The target is a KTSC domain-containing protein from Oenococcus oeni.

Target sequence: MEFRKVMSNNINHVGYDQNTGKLTVIFRDGRVYSYGNIAFKTYYSFINATSIGRYFAIYIKHRPYQRGY

Starting nanobody, numbered sequentially along the chain: EVQLLESGGGEVQPGGSLRLSCAASGFTLSNSISSWYRQAPGKQREWVSIILSPTKDDYAESVKGRFTISRDNAKNTLYLQMSSLRAEDTAVYYCARLRSVSESEPDGGGSLYWGQGTLVTVKP

Folding the sequences together gives this model.
Amino acid sequence: MEFRKVMSNNINHVGYDQNTGKLTVIFRDGRVYSYGNIAFKTYYSFINATSIGRYFAIYIKHRPYQRGY
Amino acid sequence: EVQLLESGGGEVQPGGSLRLSCAASGFTLSNSISSWYRQAPGKQREWVSIILSPTKDDYAESVKGRFTISRDNAKNTLYLQMSSLRAEDTAVYYCARLRSVSESEPDGGGSLYWGQGTLVTVKP
């Protein structure tokens, strides 16, 4: 899984695994959340969004998730 | 029980170097995301550096090129090599275990495991 740093007040790093569809979000306060069944186009739109934090809040935050890495 | 114990802090002249250590017990460091944070007097705790994988690490912009994060899996110990230290690096440094992959709880907020911290003072 490749992580990239993103420009956001709350989100520090985002990782995505194309083989599993797992999206991992690392927050600046150290919390780590993983989301399954994330399409590549959703990941691509997320990391290229004008506001990373807003995109997360609208399209990702409420999806089923597992806490941790 | 999870414990993190920082050491290696002290007083240093500007331009000097220090190596911080964080001994972990109660869990295996390589099974978690390991990070360093710091808190200067009167300021909020801020992120310093993180190990994302065995081959990937990252740094806050203010410390890039001067600090190096590393981990010794055999000793279950996290390190922060600091060089070219400046007065603004004066802070209590904390190592942290971010939440591991096997959490059974719903989102209950941002509980992290922190050490007690080690003080680094860069003299004016």

Every structure and binding outcome here is predicted by computer, not measured in a lab.

Step 1. What happens when the binder takes L52→W and E103→A together? L52, in CDR2, rests against the target's F3 and H13, while E103, in CDR3, lies against its R67.

Result: Predicted binding is weaker, so the starting design remains the running best. The variant has no reliable pose from which to read contacts. Tryptophan may be too bulky here, but either swap could be responsible.

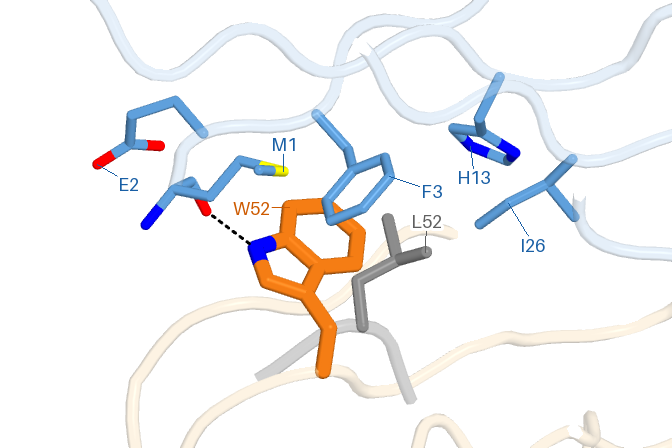
L52→W near the target's F3, H13 and I26, with the old side chain in gray, the new one in orange and target residues in blue. Only one of the repeated predictions is pictured each time, with dashes for its possible hydrogen bonds; the description keeps to bonds found in a majority of the models.

Step 2. How does D58→Q fare in the binder's CDR2? The aspartate sits against H13, on a target strand, and hydrogen-bonds to it.

Result: The variant scores below the running best, and its placement on the target is uncertain. Glutamine can also form hydrogen bonds, which suggests that aspartate's shorter reach or negative charge matters.

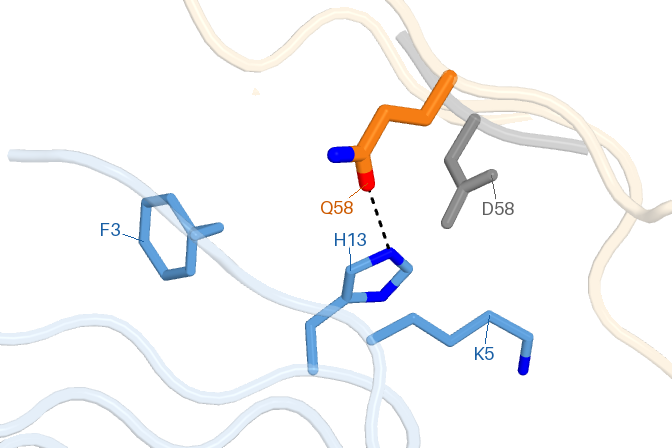
D58→Q beside the target's F3, K5 and H13.

Step 3. What does D107→L do in the binder's CDR3? D107 forms a salt bridge with R67, in a target loop.

Result: Predicted affinity is about the same, and the swap is not kept. Leucine only grazes the target's G36, and the pose shifts. The binder's I33 gains contact with target F3, while its Y37 loses a hydrogen bond to the backbone of target R28 and its I50 leaves target I26. The salt bridge appears dispensable, at least when the binder can resettle.

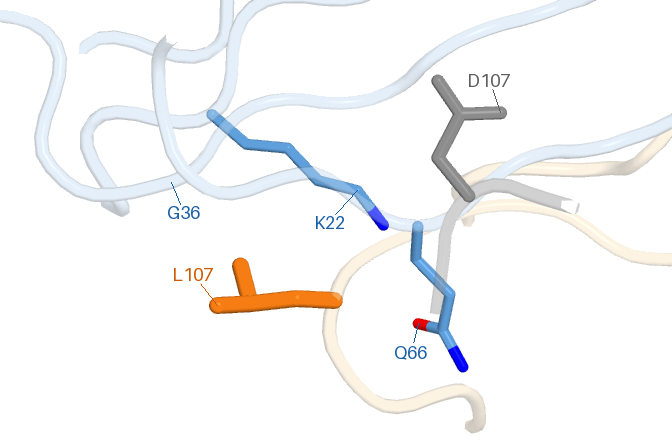
D107→L with the target's K22, G36 and Q66, the old binder laid onto the new pose.

Step 4. What if L98→E puts a charge in the binder's CDR3? The leucine lies against the target's G30 and V32.

Result: This scores level with the running best, so leucine stays. E98 touches the target's V32 and G68, hydrogen-bonds to the V32 backbone and forms a salt bridge with R67. The binder's R99 gains a backbone-to-backbone hydrogen bond with target Y69, which its S100 now touches too. The cost of pulling a charge out of water may cancel these gains.

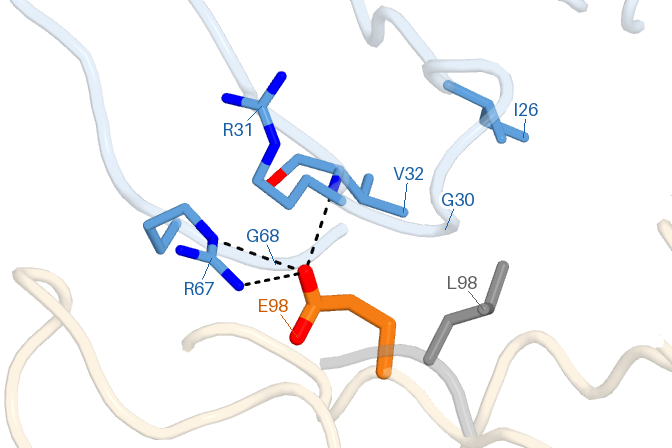
L98→E among the target's G30, V32, R67 and G68.

Step 5. What comes of L52→N on its own? This replaces the binder's leucine against target F3 and H13 with a polar side chain of similar size.

Result: Predicted affinity is lower, and no dependable pose emerges. Asparagine is probably a poorer partner for those rings than leucine, whose nonpolar surface can be buried without giving up hydrogen bonds to water.

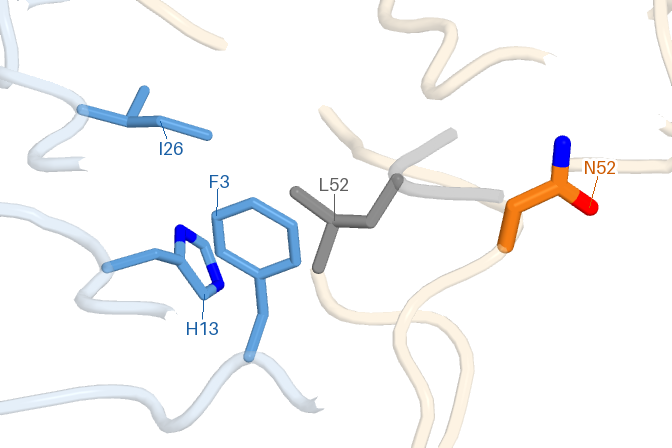
L52→N near the target's F3, H13 and I26.

Step 6. Does S111→D change anything? This serine in the binder's CDR3 makes no consistent contact with the target.

Result: Predicted binding is stronger, and the variant becomes the running best. D111 lies against the target's R31 and forms a salt bridge with its R67, so a negative charge near these arginines is the likely benefit. Other binder contacts rearrange: I33 trades target I26 for F3, L98 trades target G30 for I26, R99 reaches target G68, and I50 leaves target I26.

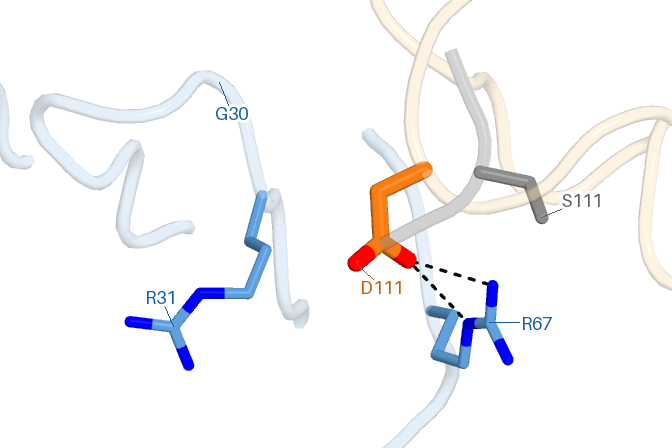
S111→D with the target's G30, R31 and R67, the old binder laid onto the new pose.

Step 7. What is the effect of D58→G? The swap removes the binder side chain that touches and hydrogen-bonds to target H13.

Result: The design scores far below the running best and cannot be placed with confidence. Glycine offers H13 no side chain to engage, and it may also loosen CDR2.

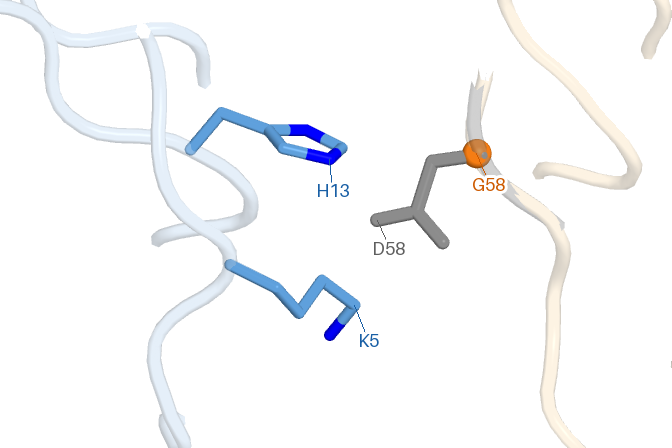
D58→G near the target's K5 and H13, the variant laid onto the earlier design's pose.

Step 8. How does the binder respond to G110→A? This CDR3 glycine, next to D111, only brushes the target's R67.

Result: Predicted affinity is much lower, with no trustworthy pose. So faint a contact does not explain the drop. Perhaps the loop needs a backbone shape that glycine adopts easily, or has no room for a methyl group.

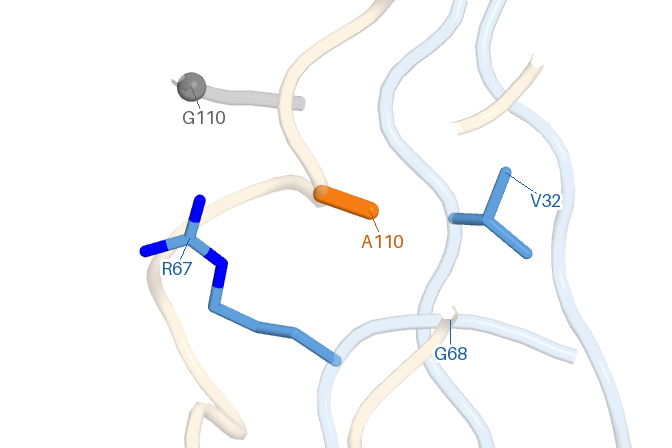
G110→A near the target's V32, R67 and G68, the variant laid onto the earlier design's pose.

Step 9. What about pairing S32→G with L112→E? The binder's S32, in CDR1, makes glancing contact with target Y69, and its L112, in CDR3, rests on target G30.

Result: The pair gives weaker predicted binding. G32 still skims Y69, but E112 has no lasting contact, and the binder's D111 loses its hold on target R31 and R67. Replacing leucine with another acid beside D111 may unsettle that stretch, though the CDR1 swap could contribute.

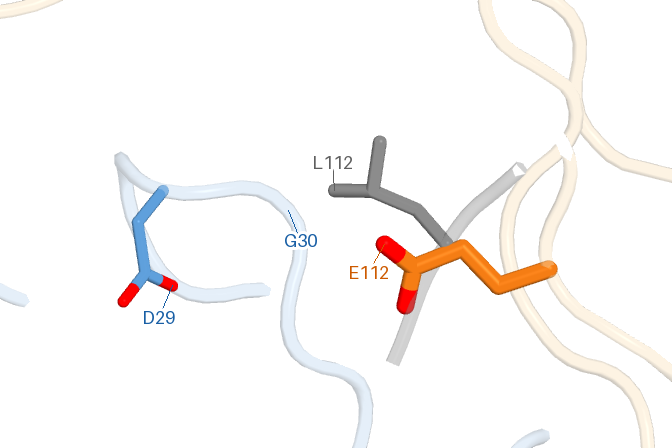
L112→E beside the target's D29 and G30.

Step 10. Where do D111→A and L112→Y take the design? The binder's D111 touches target R31 and pairs with R67, while its L112 sits on target G30.

Result: Predicted binding is far weaker, and the pose is unresolved. Alanine cannot form the salt bridge, and tyrosine may fit poorly where leucine sat, but this step cannot separate the effects.

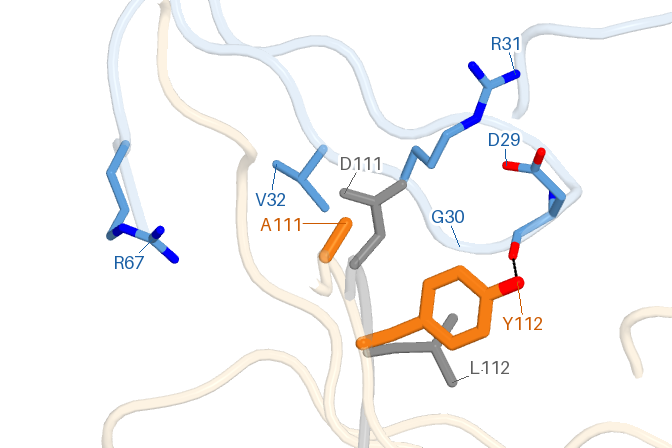
D111→A and L112→Y with the target's G30, R31 and R67.

Step 11. What does lengthening the acid with D111→E do? The binder's aspartate contacts the target's R31 and R67, and glutamate carries the same charge one carbon farther out.

Result: Predicted affinity is essentially unchanged, and D111 stays. E111 keeps both the packing against R31 and the salt bridge with R67, suggesting that charge counts for more than exact length here.

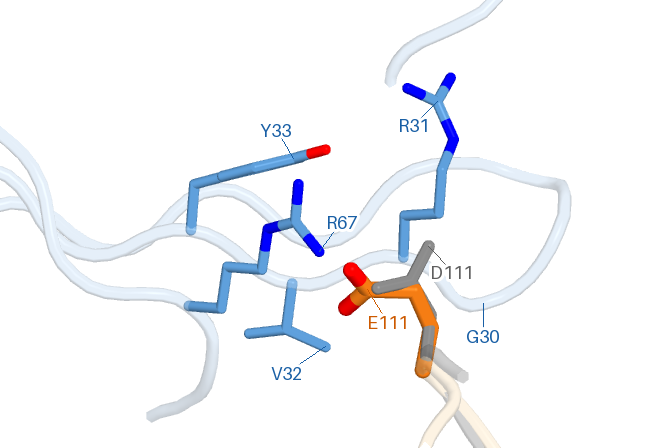
D111→E among the target's R31, V32 and R67.

Step 12. How does an aromatic ring compare, with D58→F? Phenylalanine replaces the binder aspartate that hydrogen-bonds to target H13.

Result: It scores far below the running best, without a convincing pose. The ring is bulky and cannot supply that hydrogen bond. With glutamine, glycine and phenylalanine all falling short, this site seems to prefer a compact acid.

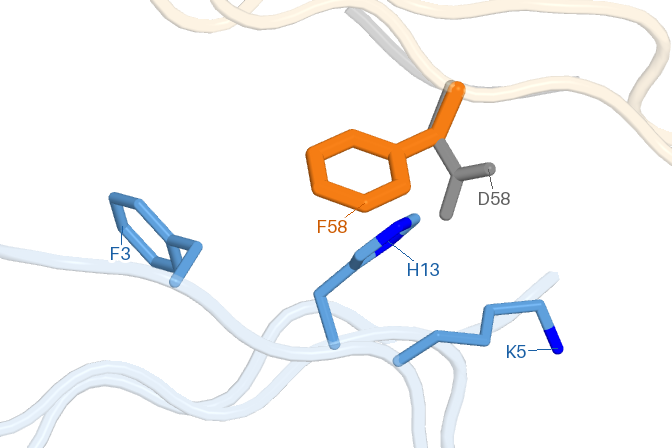
D58→F near the target's F3, K5 and H13, the variant laid onto the earlier design's pose.

Step 13. What follows from I33→F in the binder's CDR1? The isoleucine nestles against the target's F3 and Y69, and its backbone hydrogen-bonds to Y69.

Result: Predicted affinity is far lower. F33 touches target I26 as well as F3 and Y69, but the backbone hydrogen bond is gone, and the binder's R99 loses contact with target G68. These changes hardly account for so large a drop, although the rigid ring may strain the fit.

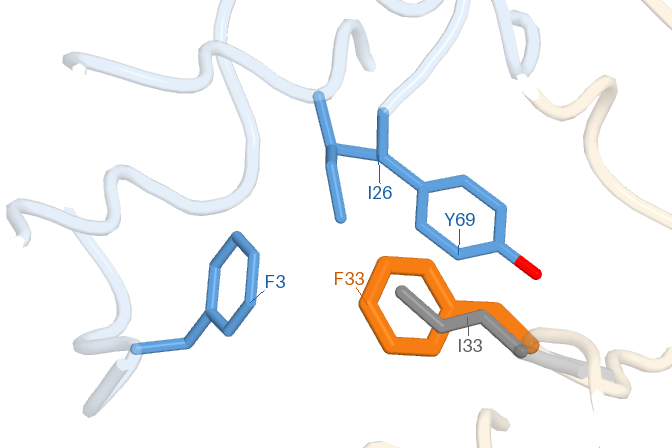
I33→F among the target's F3, I26 and Y69.

Step 14. What difference does S104→P make? The binder's S104 lies in CDR3 and has no regular partner on the target.

Result: The variant scores above the running best and replaces it. Proline makes no steady contact either, but the interface adjusts. The binder's L98 reaches target Y69, and its R99 and D111 hydrogen-bond to the backbones of target R67 and V32, respectively. Meanwhile, binder I33 loses its hydrogen bond to Y69, and binder Y37 loses contact with target D29 and its bond to the target's G30 backbone. Proline restricts backbone motion, so it may steady CDR3 in a useful shape.

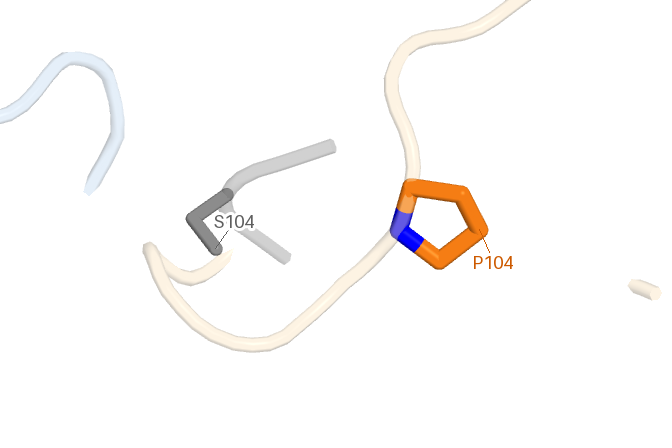
S104→P with the old binder laid onto the new pose and no target residue close enough to draw.

Step 15. How does S100→R play out? This small residue in the binder's CDR3 lies against Y69, at the end of the target chain.

Result: Predicted affinity is higher, and R100 is carried forward. It also rests on Y69, and the hydrogen bonds from binder I33 to target Y69 and from binder Y37 to the target's G30 backbone return. Arginine's long chain and flat, charged tip plausibly cover an aromatic ring better than serine can.

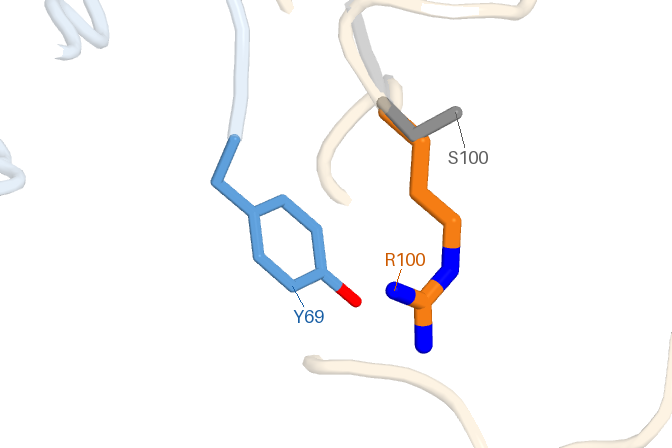
S100→R beside the target's Y69.

Step 16. What happens next door with V101→M? The binder's valine touches the target's Q66, G68 and Y69.

Result: Predicted binding holds about steady, so valine stays. Methionine keeps those contacts and extends to target K22. The extra touch may be too peripheral to repay the cost of holding a flexible side chain still.

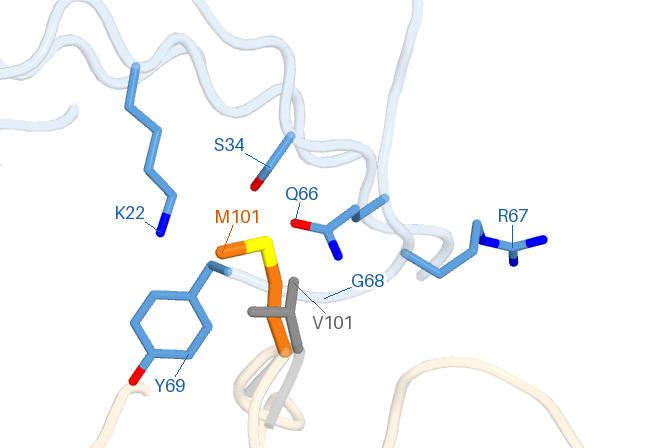
V101→M with the target's K22, Q66, G68 and Y69.

Step 17. What do I50→T and K56→L do together in the binder's CDR2? I50 only just reaches target H13, and K56 hydrogen-bonds to the backbone of target F3.

Result: Predicted binding is stronger, and both swaps join the running best. T50 settles against H13, while L56 packs against F3 in place of the hydrogen bond. In the binder's framework, Y37 regains target D29, W47 moves from target H13 to R28, and K64 comes close to target K5, a potentially unfavorable meeting of positive charges. A smaller polar neighbor may suit histidine, and leucine may suit phenylalanine, but neither swap can be credited alone.

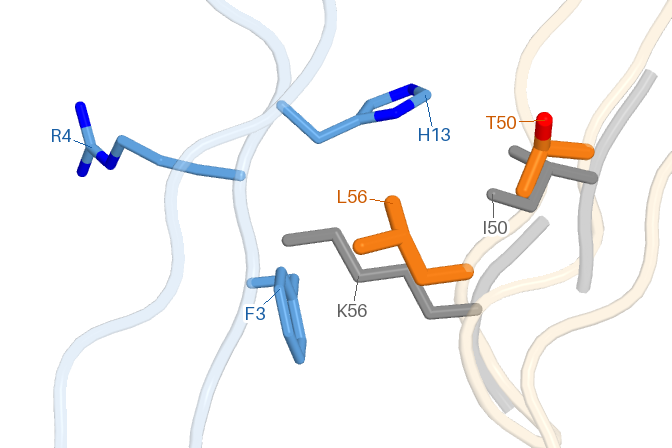
I50→T and K56→L with the target's F3, R4 and H13.

The best design overall carries I50→T, K56→L, S100→R, S104→P and S111→D. Its predicted affinity is far higher than that of the start, and its interface is modelled with confidence.

Final sequence: EVQLLESGGGEVQPGGSLRLSCAASGFTLSNSISSWYRQAPGKQREWVSTILSPTLDDYAESVKGRFTISRDNAKNTLYLQMSSLRAEDTAVYYCARLRRVSEPEPDGGGDLYWGQGTLVTVKP

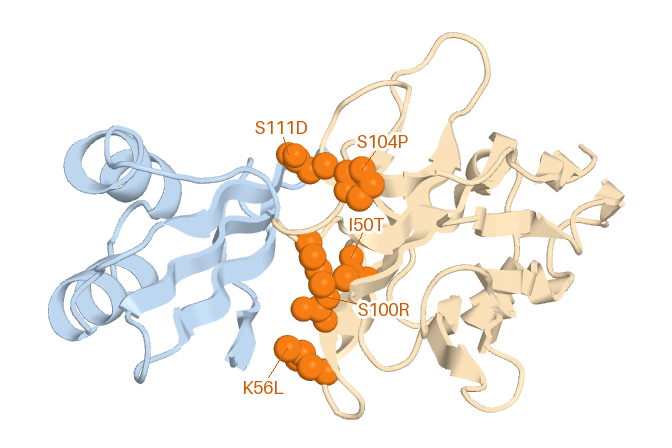
The whole final complex, with the target in pale blue, the binder in pale orange and the side chains that differ from the start as orange spheres.

So what does this target want from a binder? Along the target strands bearing F3, K5 and H13, the predictions favor moderately sized nonpolar side chains beside a short acid. The binder's L52 covers F3 and H13, with T50 and L56 favored as a pair alongside it. Binder D58 outperforms every replacement tried, and in the final model it hydrogen-bonds to H13 and forms a salt bridge with K5. The framework's Y37 and W47 also meet the target around R28, though neither is varied.

Near the target's R31 and R67, the predictions favor an acid at binder position 111, either aspartate or glutamate. They also favor keeping glycine at 110 and, less certainly, leucine at 112. The target's Y69 is held by the binder's aliphatic I33, L98 and V101, the backbone of R99 and an arginine at 100. Proline at binder position 104 appears to help indirectly.

The binder changes to avoid, on these predictions, are a polar asparagine at 52, a phenylalanine at 33, an alanine at 110 and the loss of aspartate at 58, along with paired swaps that disturb 111 and 112. Added contacts alone are not enough: glutamate at 98 and methionine at 101 both reach more of the target and leave predicted affinity about where it was.